User: The target is glutathione transferase from Ditylenchus.

Target sequence: MRARTGLAGKDDWEQAKVDEFADFHKDVQSKFHDFIFPADMAKSPEMASGAMKVAEEMFPYYERQLNTSADSGLLFPSITWADFAVADFFETIQQAYPIMWAGFPKLEEYRNKVHSLPQLSGYLHQRKVTPN

Starting nanobody: DVQLQASGGGSVQAGGSLRLSCVASQNLPLSAILGWYRQVPGSQRERVALISRDQIVYAGSVEGRFTISRDNAKNSIYLQMNNLKPEDSAVYYCRAESKKPYWGQGTQVTVSS

The two are predicted to dock like this:
């Protein structure tokens, strides 16, 4: 968790909501595991179609969260570690299945936005092992 | 701006085949996401098949029956539709996305039982 960086949320309520959202994010990562790992293999149409099906099931929850905090353009009113974790995961999706973004252009835009944020260097400095 | 022209629709009996074509007005990068969507009246457009570089995605309802392909020299994509069923009847739209999406005008496919 990123409590030491000030990226956990602005208050106890937001921090709790971020932690609940993190559970959803872990579930998404779990459902994608077999489509992403091993990362070096060619992706068959069956694997890509399967990954797209999981995205269609799960990615609308990311979109709803972004819509809830539309003023910030982030997952929450404050920038949190969840933004970097999700954007990092979306970069993994980009490298494995760039075709995925056809159904989710707002999530692609969100990934690009987070990767351009100056706070990202602080997050990456504190991360010693690439999260999944 | 990219203009897309879809063609090849028509009427066919169930079990028949059609080949849709879509020509782009200019070259698109290999990373562009190209493909076909379809729409019946009163419904949202649904993804049928997409291609980007060597990666291809099909909707489950068409997998094994439809084949998407791309000819970069002709700025074209194609959808070969075999073993057509009445539920495949729809307006088929080609779509291309690089930095933003572009849509074709659509071509009607009608499959009678």
């Amino acid at each position: 968790m990123r409590a030491r960086t000030g990226l956990a949320g602005k208050d106890d309520w937001e921090q709790a909501k971020v932690d609940e959202f993190a559970d959803f994010h872990k579930d998404v990562q779990s459902k994608f595991h077999d489509f992403i790992f091993p990362a070096d293999m060619a992706k068959s149409p069956e694997m890509a179609s399967g990954a797209m099906k999981v995205a269609e099931e799960m990615f609308p929850y990311y979109e709803r969260q972004l819509n809830t905090s539309a003023d910030s353009g982030l997952l929450f009113p404050s920038i949190t570690w969840a933004d970097f974790a999700v954007a990092d995961f979306f970069e993994t999706i980009q490298q494995a299945y760039p075709i995925m973004w056809a159904g989710f252009p707002k999530l692609e835009e969100y990934r690009n936005k987070v990767h351009s944020l100056p706070q990202l260097s602080g997050y990456l400095h504190q991360r010693k092992v690439t999260p999944n | 701006d990219v203009q897309l022209q879809a063609s090849g629709g028509g009427s066919v009996q169930a079990g028949g085949s059609l080949r849709l074509s879509c020509v782009a007005s200019q070259n698109l990068p290999l990373s562009a996401i190209l493909g076909w969507y379809r729409q019946v009246p009163g419904s949202q457009r649904e993804r049928v098949a997409l291609i980007s570089r060597d990666q291809i995605v099909y909707a489950g309802s068409v997998e094994g029956r439809f084949t998407i392909s791309r000819d970069n020299a002709k700025n074209s994509i194609y959808l070969q539709m075999n073993n057509l069923k009445p539920e495949d009847s729809a307006v088929y739209y080609c779509r291309a996305e690089s930095k933003k999406p572009y849509w074709g005008q659509g071509t009607q496919v009608t499959v009678s039982s």

Model: All structures and binding effects here are computed estimates, which only experiments could confirm.

User: Numbering the nanobody sequentially, take Ile33Leu + Ser52Leu + Val57Phe. Ile33 in CDR1 rests on the target's Ile99 and Ala102. In CDR2, Ser52 meets that same Ile99, and Val57 lies against the target's Ala48, Met52 and Ile99. What does this mutant do to the strength of the complex?

Model: It is predicted to weaken it greatly, and no reliable bound arrangement emerges. All three swaps reshape the surface around the target's Ile99, so crowding is plausible, but none can be blamed individually. The starting design remains the baseline.

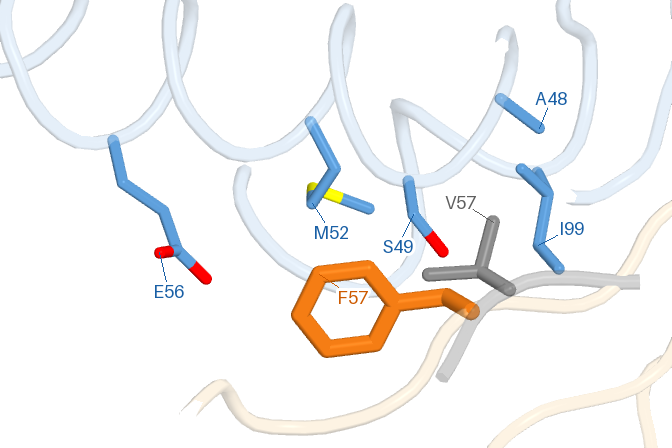
Val57Phe near the target's Ala48, Met52 and Ile99, with the old side chain gray, the new one orange and target residues blue. The close-ups each come from a single predicted structure, whose polar contacts are dashed; the text follows the consensus of the predictions, so the two can differ.

User: In which direction does Val57Ile alone push binding? The valine sits against the target's Ala48, Met52 and Ile99.

Model: Steeply downward in the prediction, with no trustworthy placement on the target. Isoleucine keeps valine's branching and hydrophobic character and adds just one carbon, which suggests this spot is already full. The swap is dropped.

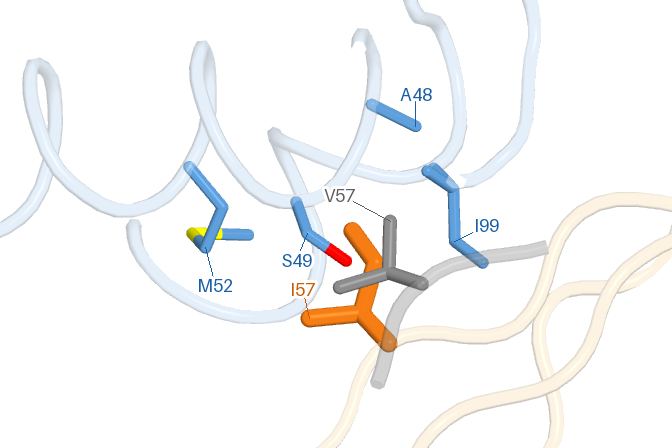
Val57Ile with the target's Ala48, Ser49, Met52 and Ile99.

User: Should Ile56Leu + Val57Phe + Tyr58Arg go into affinity maturation? In CDR2, Ile56 grazes the target's Pro45, Ala48, Ser49 and Ile99, Val57 fills its hydrophobic spot, and Tyr58's backbone hydrogen-bonds to the target's Ser49.

Model: No; it seems to undermine predicted binding severely, leaving the docking uncertain. If isoleucine is too large at 57, phenylalanine probably is too, though the other swaps may contribute.

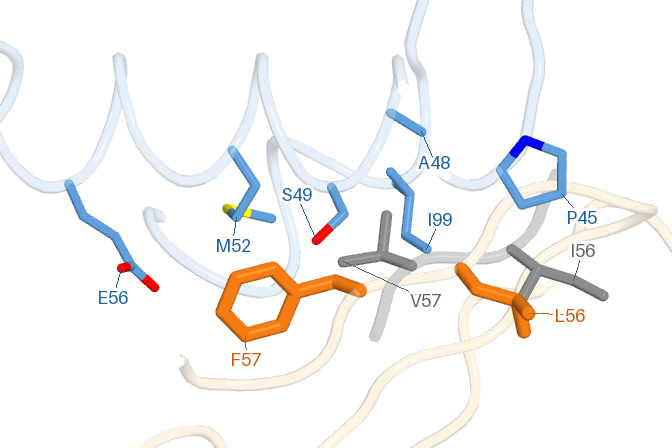
Val57Phe and Ile56Leu with the target's Pro45, Ala48, Met52 and Ile99.

User: Report the expected outcome of Ser52Asp relative to the baseline. The serine touches the target's Ile99.

Model: Binding is likely much impaired, and the nanobody finds no convincing position. Aspartate would bring a charge against a hydrocarbon side chain, probably giving up water without gaining a partner. Serine stays.

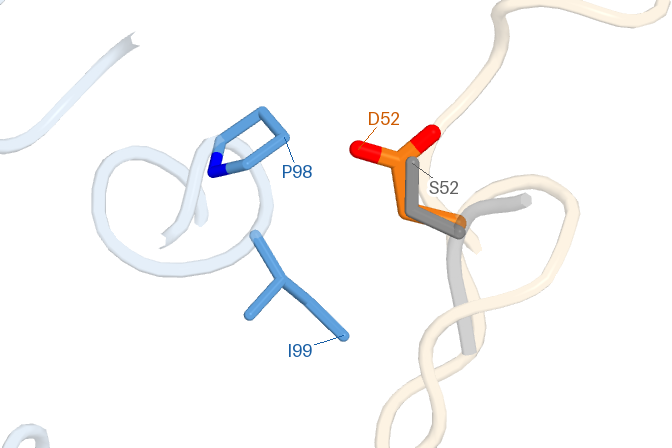
Ser52Asp beside the target's Pro98 and Ile99.

User: Leu50 in CDR2 also leans on the target's Ile99. Does Leu50Phe leave binding intact?

Model: No, it badly impairs modelled binding, and no dependable complex forms. Both residues are hydrophobic, so shape is the likelier problem: a broad, flat ring may not fit where leucine does. The baseline stands.

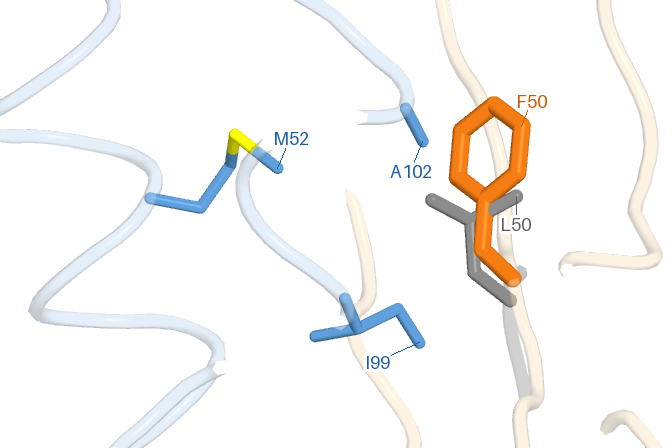
Leu50Phe with the target's Met52, Ile99 and Ala102.

User: What does Ile56Lys + Val57Leu + Tyr58Arg do to the complex? These replace a light contact around the target's Pro45, the packing on its Ala48, Met52 and Ile99, and the residue whose backbone bonds to its Ser49.

Model: The computed complex is far weaker, and its geometry is unresolved. The mutant enlarges position 57 and puts two positive charges beside a largely nonpolar patch. Either could hurt, and none of these swaps is kept.

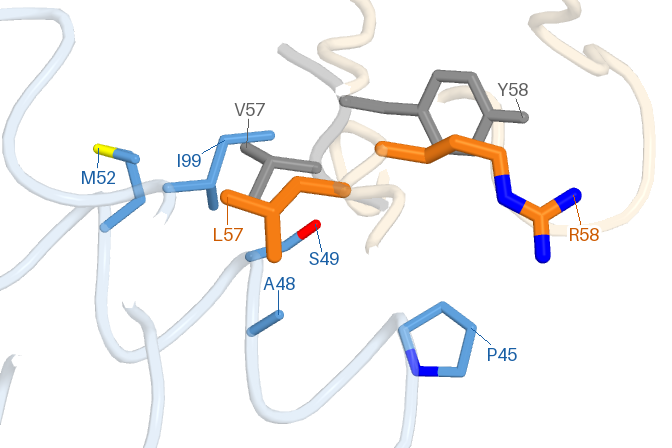
Val57Leu and Tyr58Arg with the target's Pro45, Ser49, Met52 and Ile99.

User: Ile56 only brushes the target's Pro45, Ala48, Ser49 and Ile99. Which way does Ile56Gly push binding?

Model: Sharply downward, as modelled, with no credible binding mode. Such faint contacts hardly explain the loss. Glycine may loosen the strand that positions the nanobody's Gln55 and Val57, so isoleucine stays.

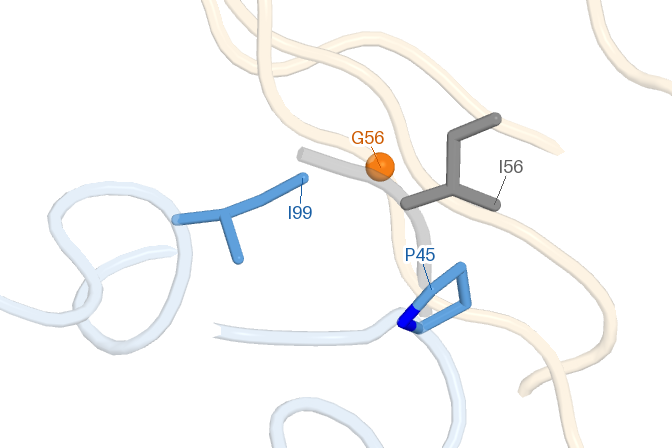
Ile56Gly near the target's Pro45 and Ile99.

User: Should Leu50His, at the leucine contacting the target's Ile99, go into affinity maturation?

Model: No; predicted binding falls heavily, and the partners cannot be placed together with confidence. Histidine is flat like phenylalanine and polar as well, so it probably matches neither the shape nor the chemistry of this site.

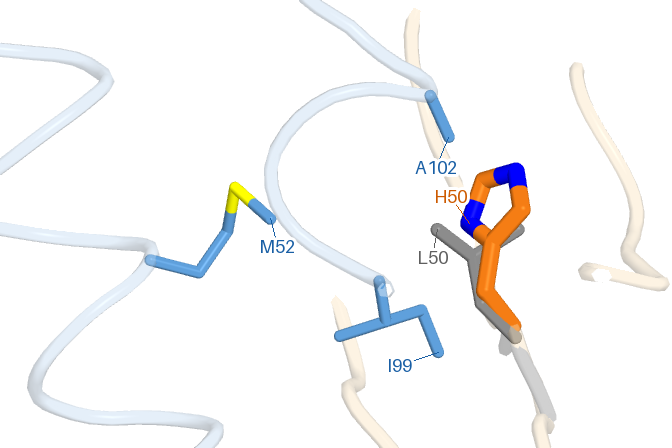
Leu50His with the target's Met52, Ile99 and Ala102.

User: Report the expected outcome of Gln55Asn + Ile56Arg + Tyr58Leu. Gln55 in CDR2 lies against the target's Ala48, Tyr97 and Ile99 and hydrogen-bonds to its Ala96 backbone. Ile56 makes glancing contacts, and Tyr58's backbone bonds to the target's Ser49.

Model: Binding is likely far poorer than the baseline's, without a reliable structure. The shorter asparagine might not reach the target's Ala96, but with three swaps together the cause stays open. All are dropped.

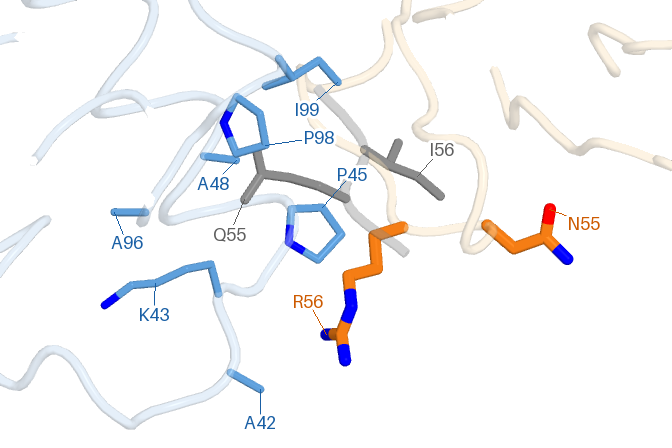
Gln55Asn and Ile56Arg, laid onto the baseline's pose, with the target's Pro45, Ala48, Ala96 and Ile99.

User: Does Ile33Phe + Ser52Gly + Ile56Ala leave binding intact? All three original residues meet the target's Ile99, Ile56 only faintly, and Ile33 also meets its Ala102.

Model: No, the prediction is much worse, and the docking is doubtful. Adding a ring at one site while trimming two others may spoil the fit around the target's Ile99, though their effects cannot be separated. The baseline is unchanged.

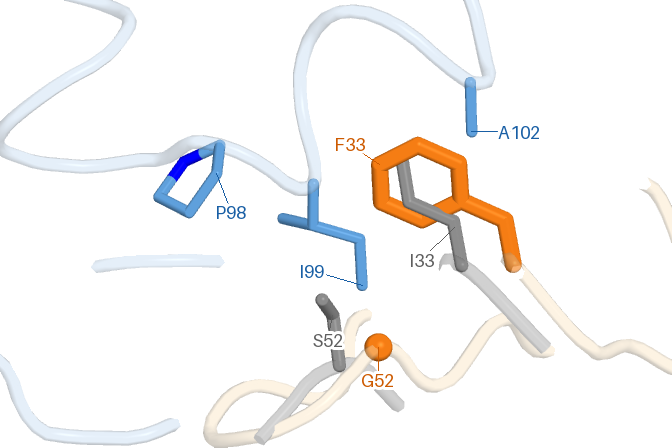
Ile33Phe and Ser52Gly with the target's Pro98, Ile99 and Ala102.

User: What does Ser52Leu alone do to the strength of the complex? The serine's one partner is the target's Ile99.

Model: It strengthens it, by prediction. Leucine keeps that contact and also reaches the target's Pro98, probably covering nonpolar surface that serine leaves exposed. This mutant becomes the baseline. The same swap appeared in the first mutant, so the trouble there presumably came from its companions.

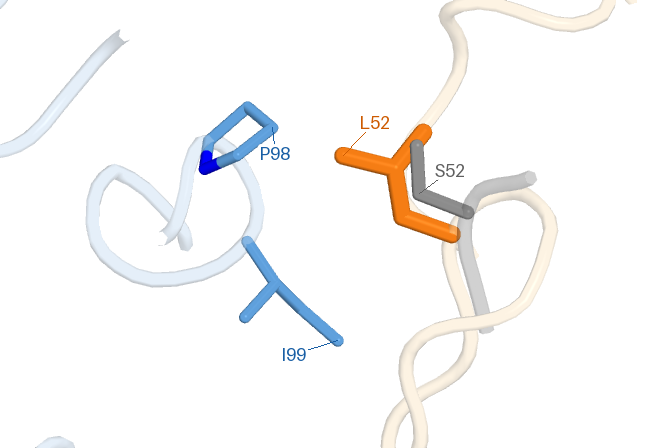
Ser52Leu beside the target's Pro98 and Ile99.

User: Leu52 now covers the target's Pro98 and Ile99. In which direction does Leu52His push binding?

Model: Far downward in the model, with no settled orientation. A rigid, polar ring seems a poor partner for these two nonpolar residues. Leucine is retained.

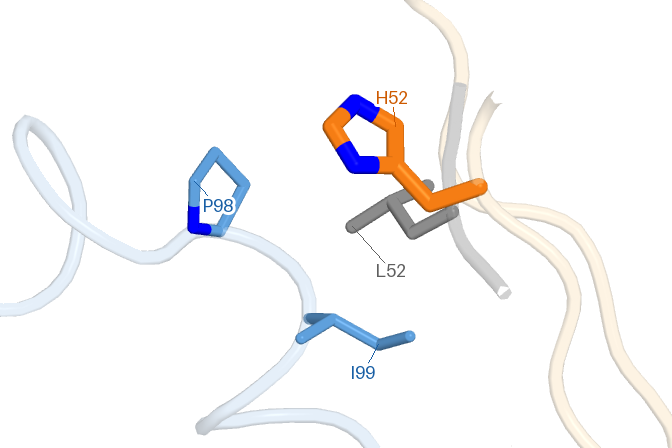
Leu52His beside the target's Pro98 and Ile99.

User: Arg95, at the start of CDR3, just skims the target's Ala102 and Gly103. Should Arg95Tyr go into affinity maturation?

Model: It is optional; predicted binding seems about the same. Tyrosine hydrogen-bonds to the target's Gly103 backbone, and the nanobody's Glu97 gains contact with the target's Pro105. These additions bring no clear benefit, perhaps because an exposed hydrogen bond merely replaces one with water. The baseline keeps arginine.

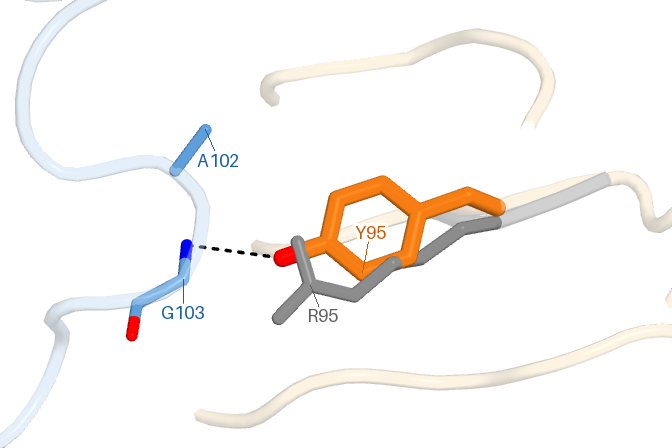
Arg95Tyr with the target's Ala102 and Gly103.

User: Report the expected outcome of Leu30Ile + Ser31Gly + Glu97Lys. The two CDR1 residues make no lasting target contact. Glu97 in CDR3 hydrogen-bonds to the target's Gly103 backbone and sits near its Glu108.

Model: Binding is likely improved. Lys97 forms a salt bridge with the target's Glu108 in place of the Gly103 bond, and the nanobody's Arg95 gains a hydrogen bond to the target's Ala102 backbone. Ile30 and Gly31 still have no steady partner. Turning repulsion into attraction is the most plausible explanation, although no mutant isolates it. All three swaps enter the baseline.

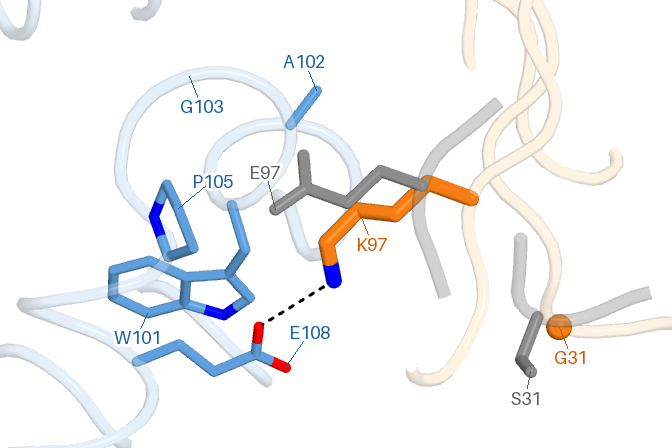
Glu97Lys and Ser31Gly with the target's Gly103, Pro105 and Glu108.

User: Does Leu52Val leave binding intact? The leucine rests on the target's Pro98 and Ile99.

Model: No, computed binding drops drastically, and no firm pose remains. Lost reach alone cannot explain this, since the smaller serine was tolerated. Valine branches right next to the backbone, which may crowd its neighbours or distort the loop. Leucine stays.

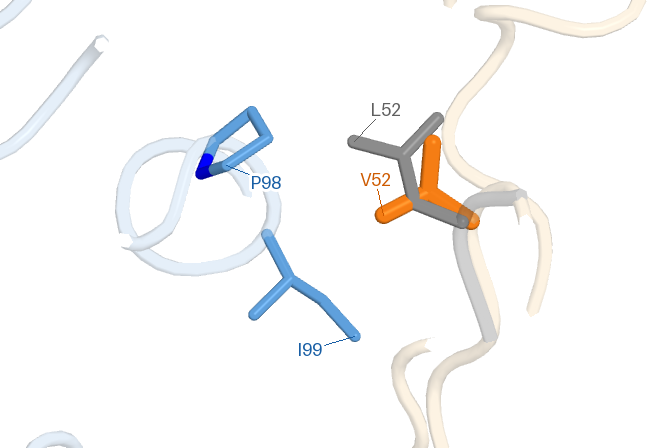
Leu52Val beside the target's Pro98 and Ile99.

User: In this baseline, Leu50 contacts the target's Ile99 and Ala102. What does Leu50Gln do to the complex?

Model: It is expected to weaken it severely, leaving the arrangement unclear. Glutamine is similar in size but would put a polar amide against nonpolar partners. Together with the ring swaps, this suggests the site needs both leucine's shape and its hydrophobicity, so leucine is kept.

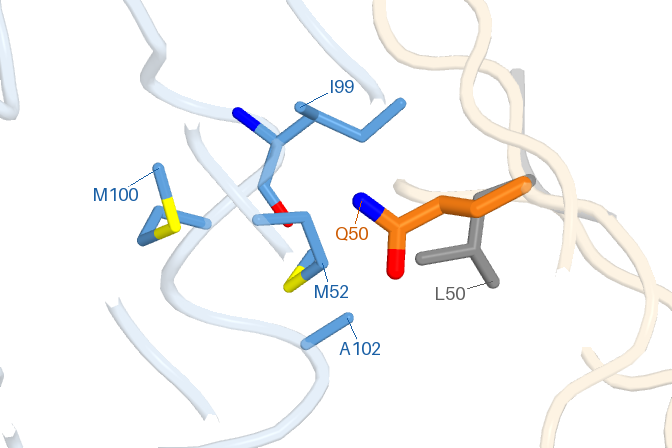
Leu50Gln, laid onto the baseline's pose, with the target's Met52, Ile99 and Ala102.

User: The nanobody's Pro101, in CDR3, has no persistent contact with the target. Which way does Pro101Ile push binding?

Model: Upward, according to the prediction, and it joins the baseline. Isoleucine makes no steady contact either, but the nanobody's Ile33 and Lys97 now meet the target's Trp101, and its Tyr58 meets the target's Pro45. The effect looks indirect: removing proline's backbone constraint may let CDR3 and the surrounding surface settle closer.

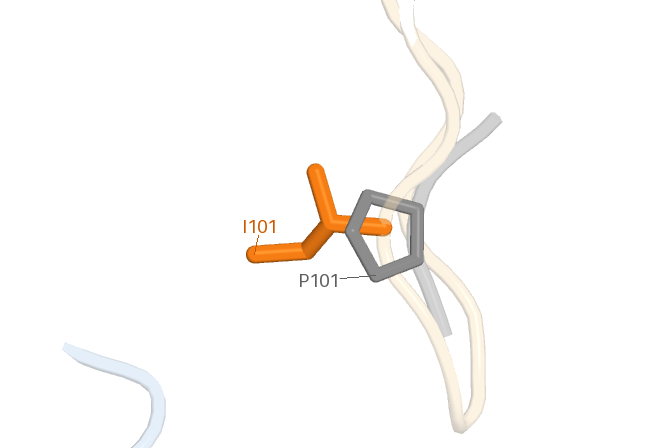
Pro101Ile, with no target residue close enough to be drawn.

User: Which design is best overall, and what does this target want from a binder?

Model: The best carries Leu30Ile + Ser31Gly + Ser52Leu + Glu97Lys + Pro101Ile. Its predicted binding is far better than the starting design's, and its interface is modelled with confidence.

Final nanobody: DVQLQASGGGSVQAGGSLRLSCVASQNLPIGAILGWYRQVPGSQRERVALILRDQIVYAGSVEGRFTISRDNAKNSIYLQMNNLKPEDSAVYYCRAKSKKIYWGQGTQVTVSS

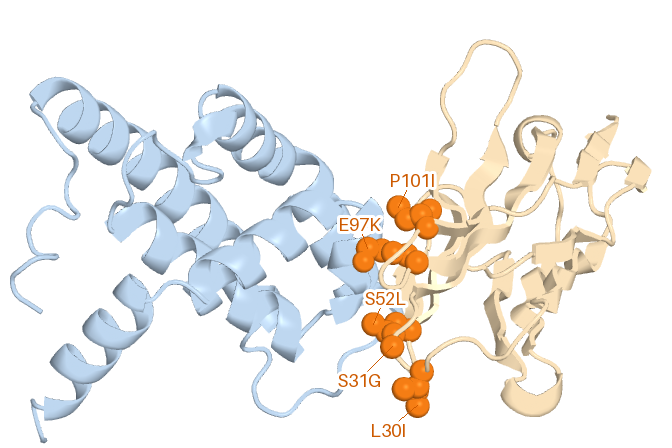
The whole final complex, with the target pale blue, the nanobody pale orange and side chains that differ from the start as orange spheres.

The predictions favor a closely fitted aliphatic surface around the target's helical Ile99, built from the nanobody's Ile33, Leu50, Leu52 and Val57. Leucine at 52 extends this surface to the target's Pro98, while valine at 57 fits against the target's Ala48, Ser49 and Met52. The nanobody's Ile56 and Tyr58 border it at the target's Pro45.

Around that core, they favor complementary polar groups. The nanobody's Gln55 bonds to the target's backbone at Ala96 and Ile99, its Tyr58 backbone to Ser49, and its Arg95 to the Ala102 backbone, though tyrosine serves about equally at 95. Positive side chains suit the target's acidic residues, with framework Arg47 facing Glu56 and Lys97 facing Glu108. The nanobody's Glu63 remains near the target's Glu46, a possible repulsion left untested. Away from the contacts, isoleucine is favored over proline at nanobody position 101.

In the nanobody, the predictions argue against rings or polar groups at 50, aspartate, histidine or valine at 52, glycine at 56, and anything larger than valine at 57. Hydrophobicity alone appears insufficient here, since the shape of each side chain must also match.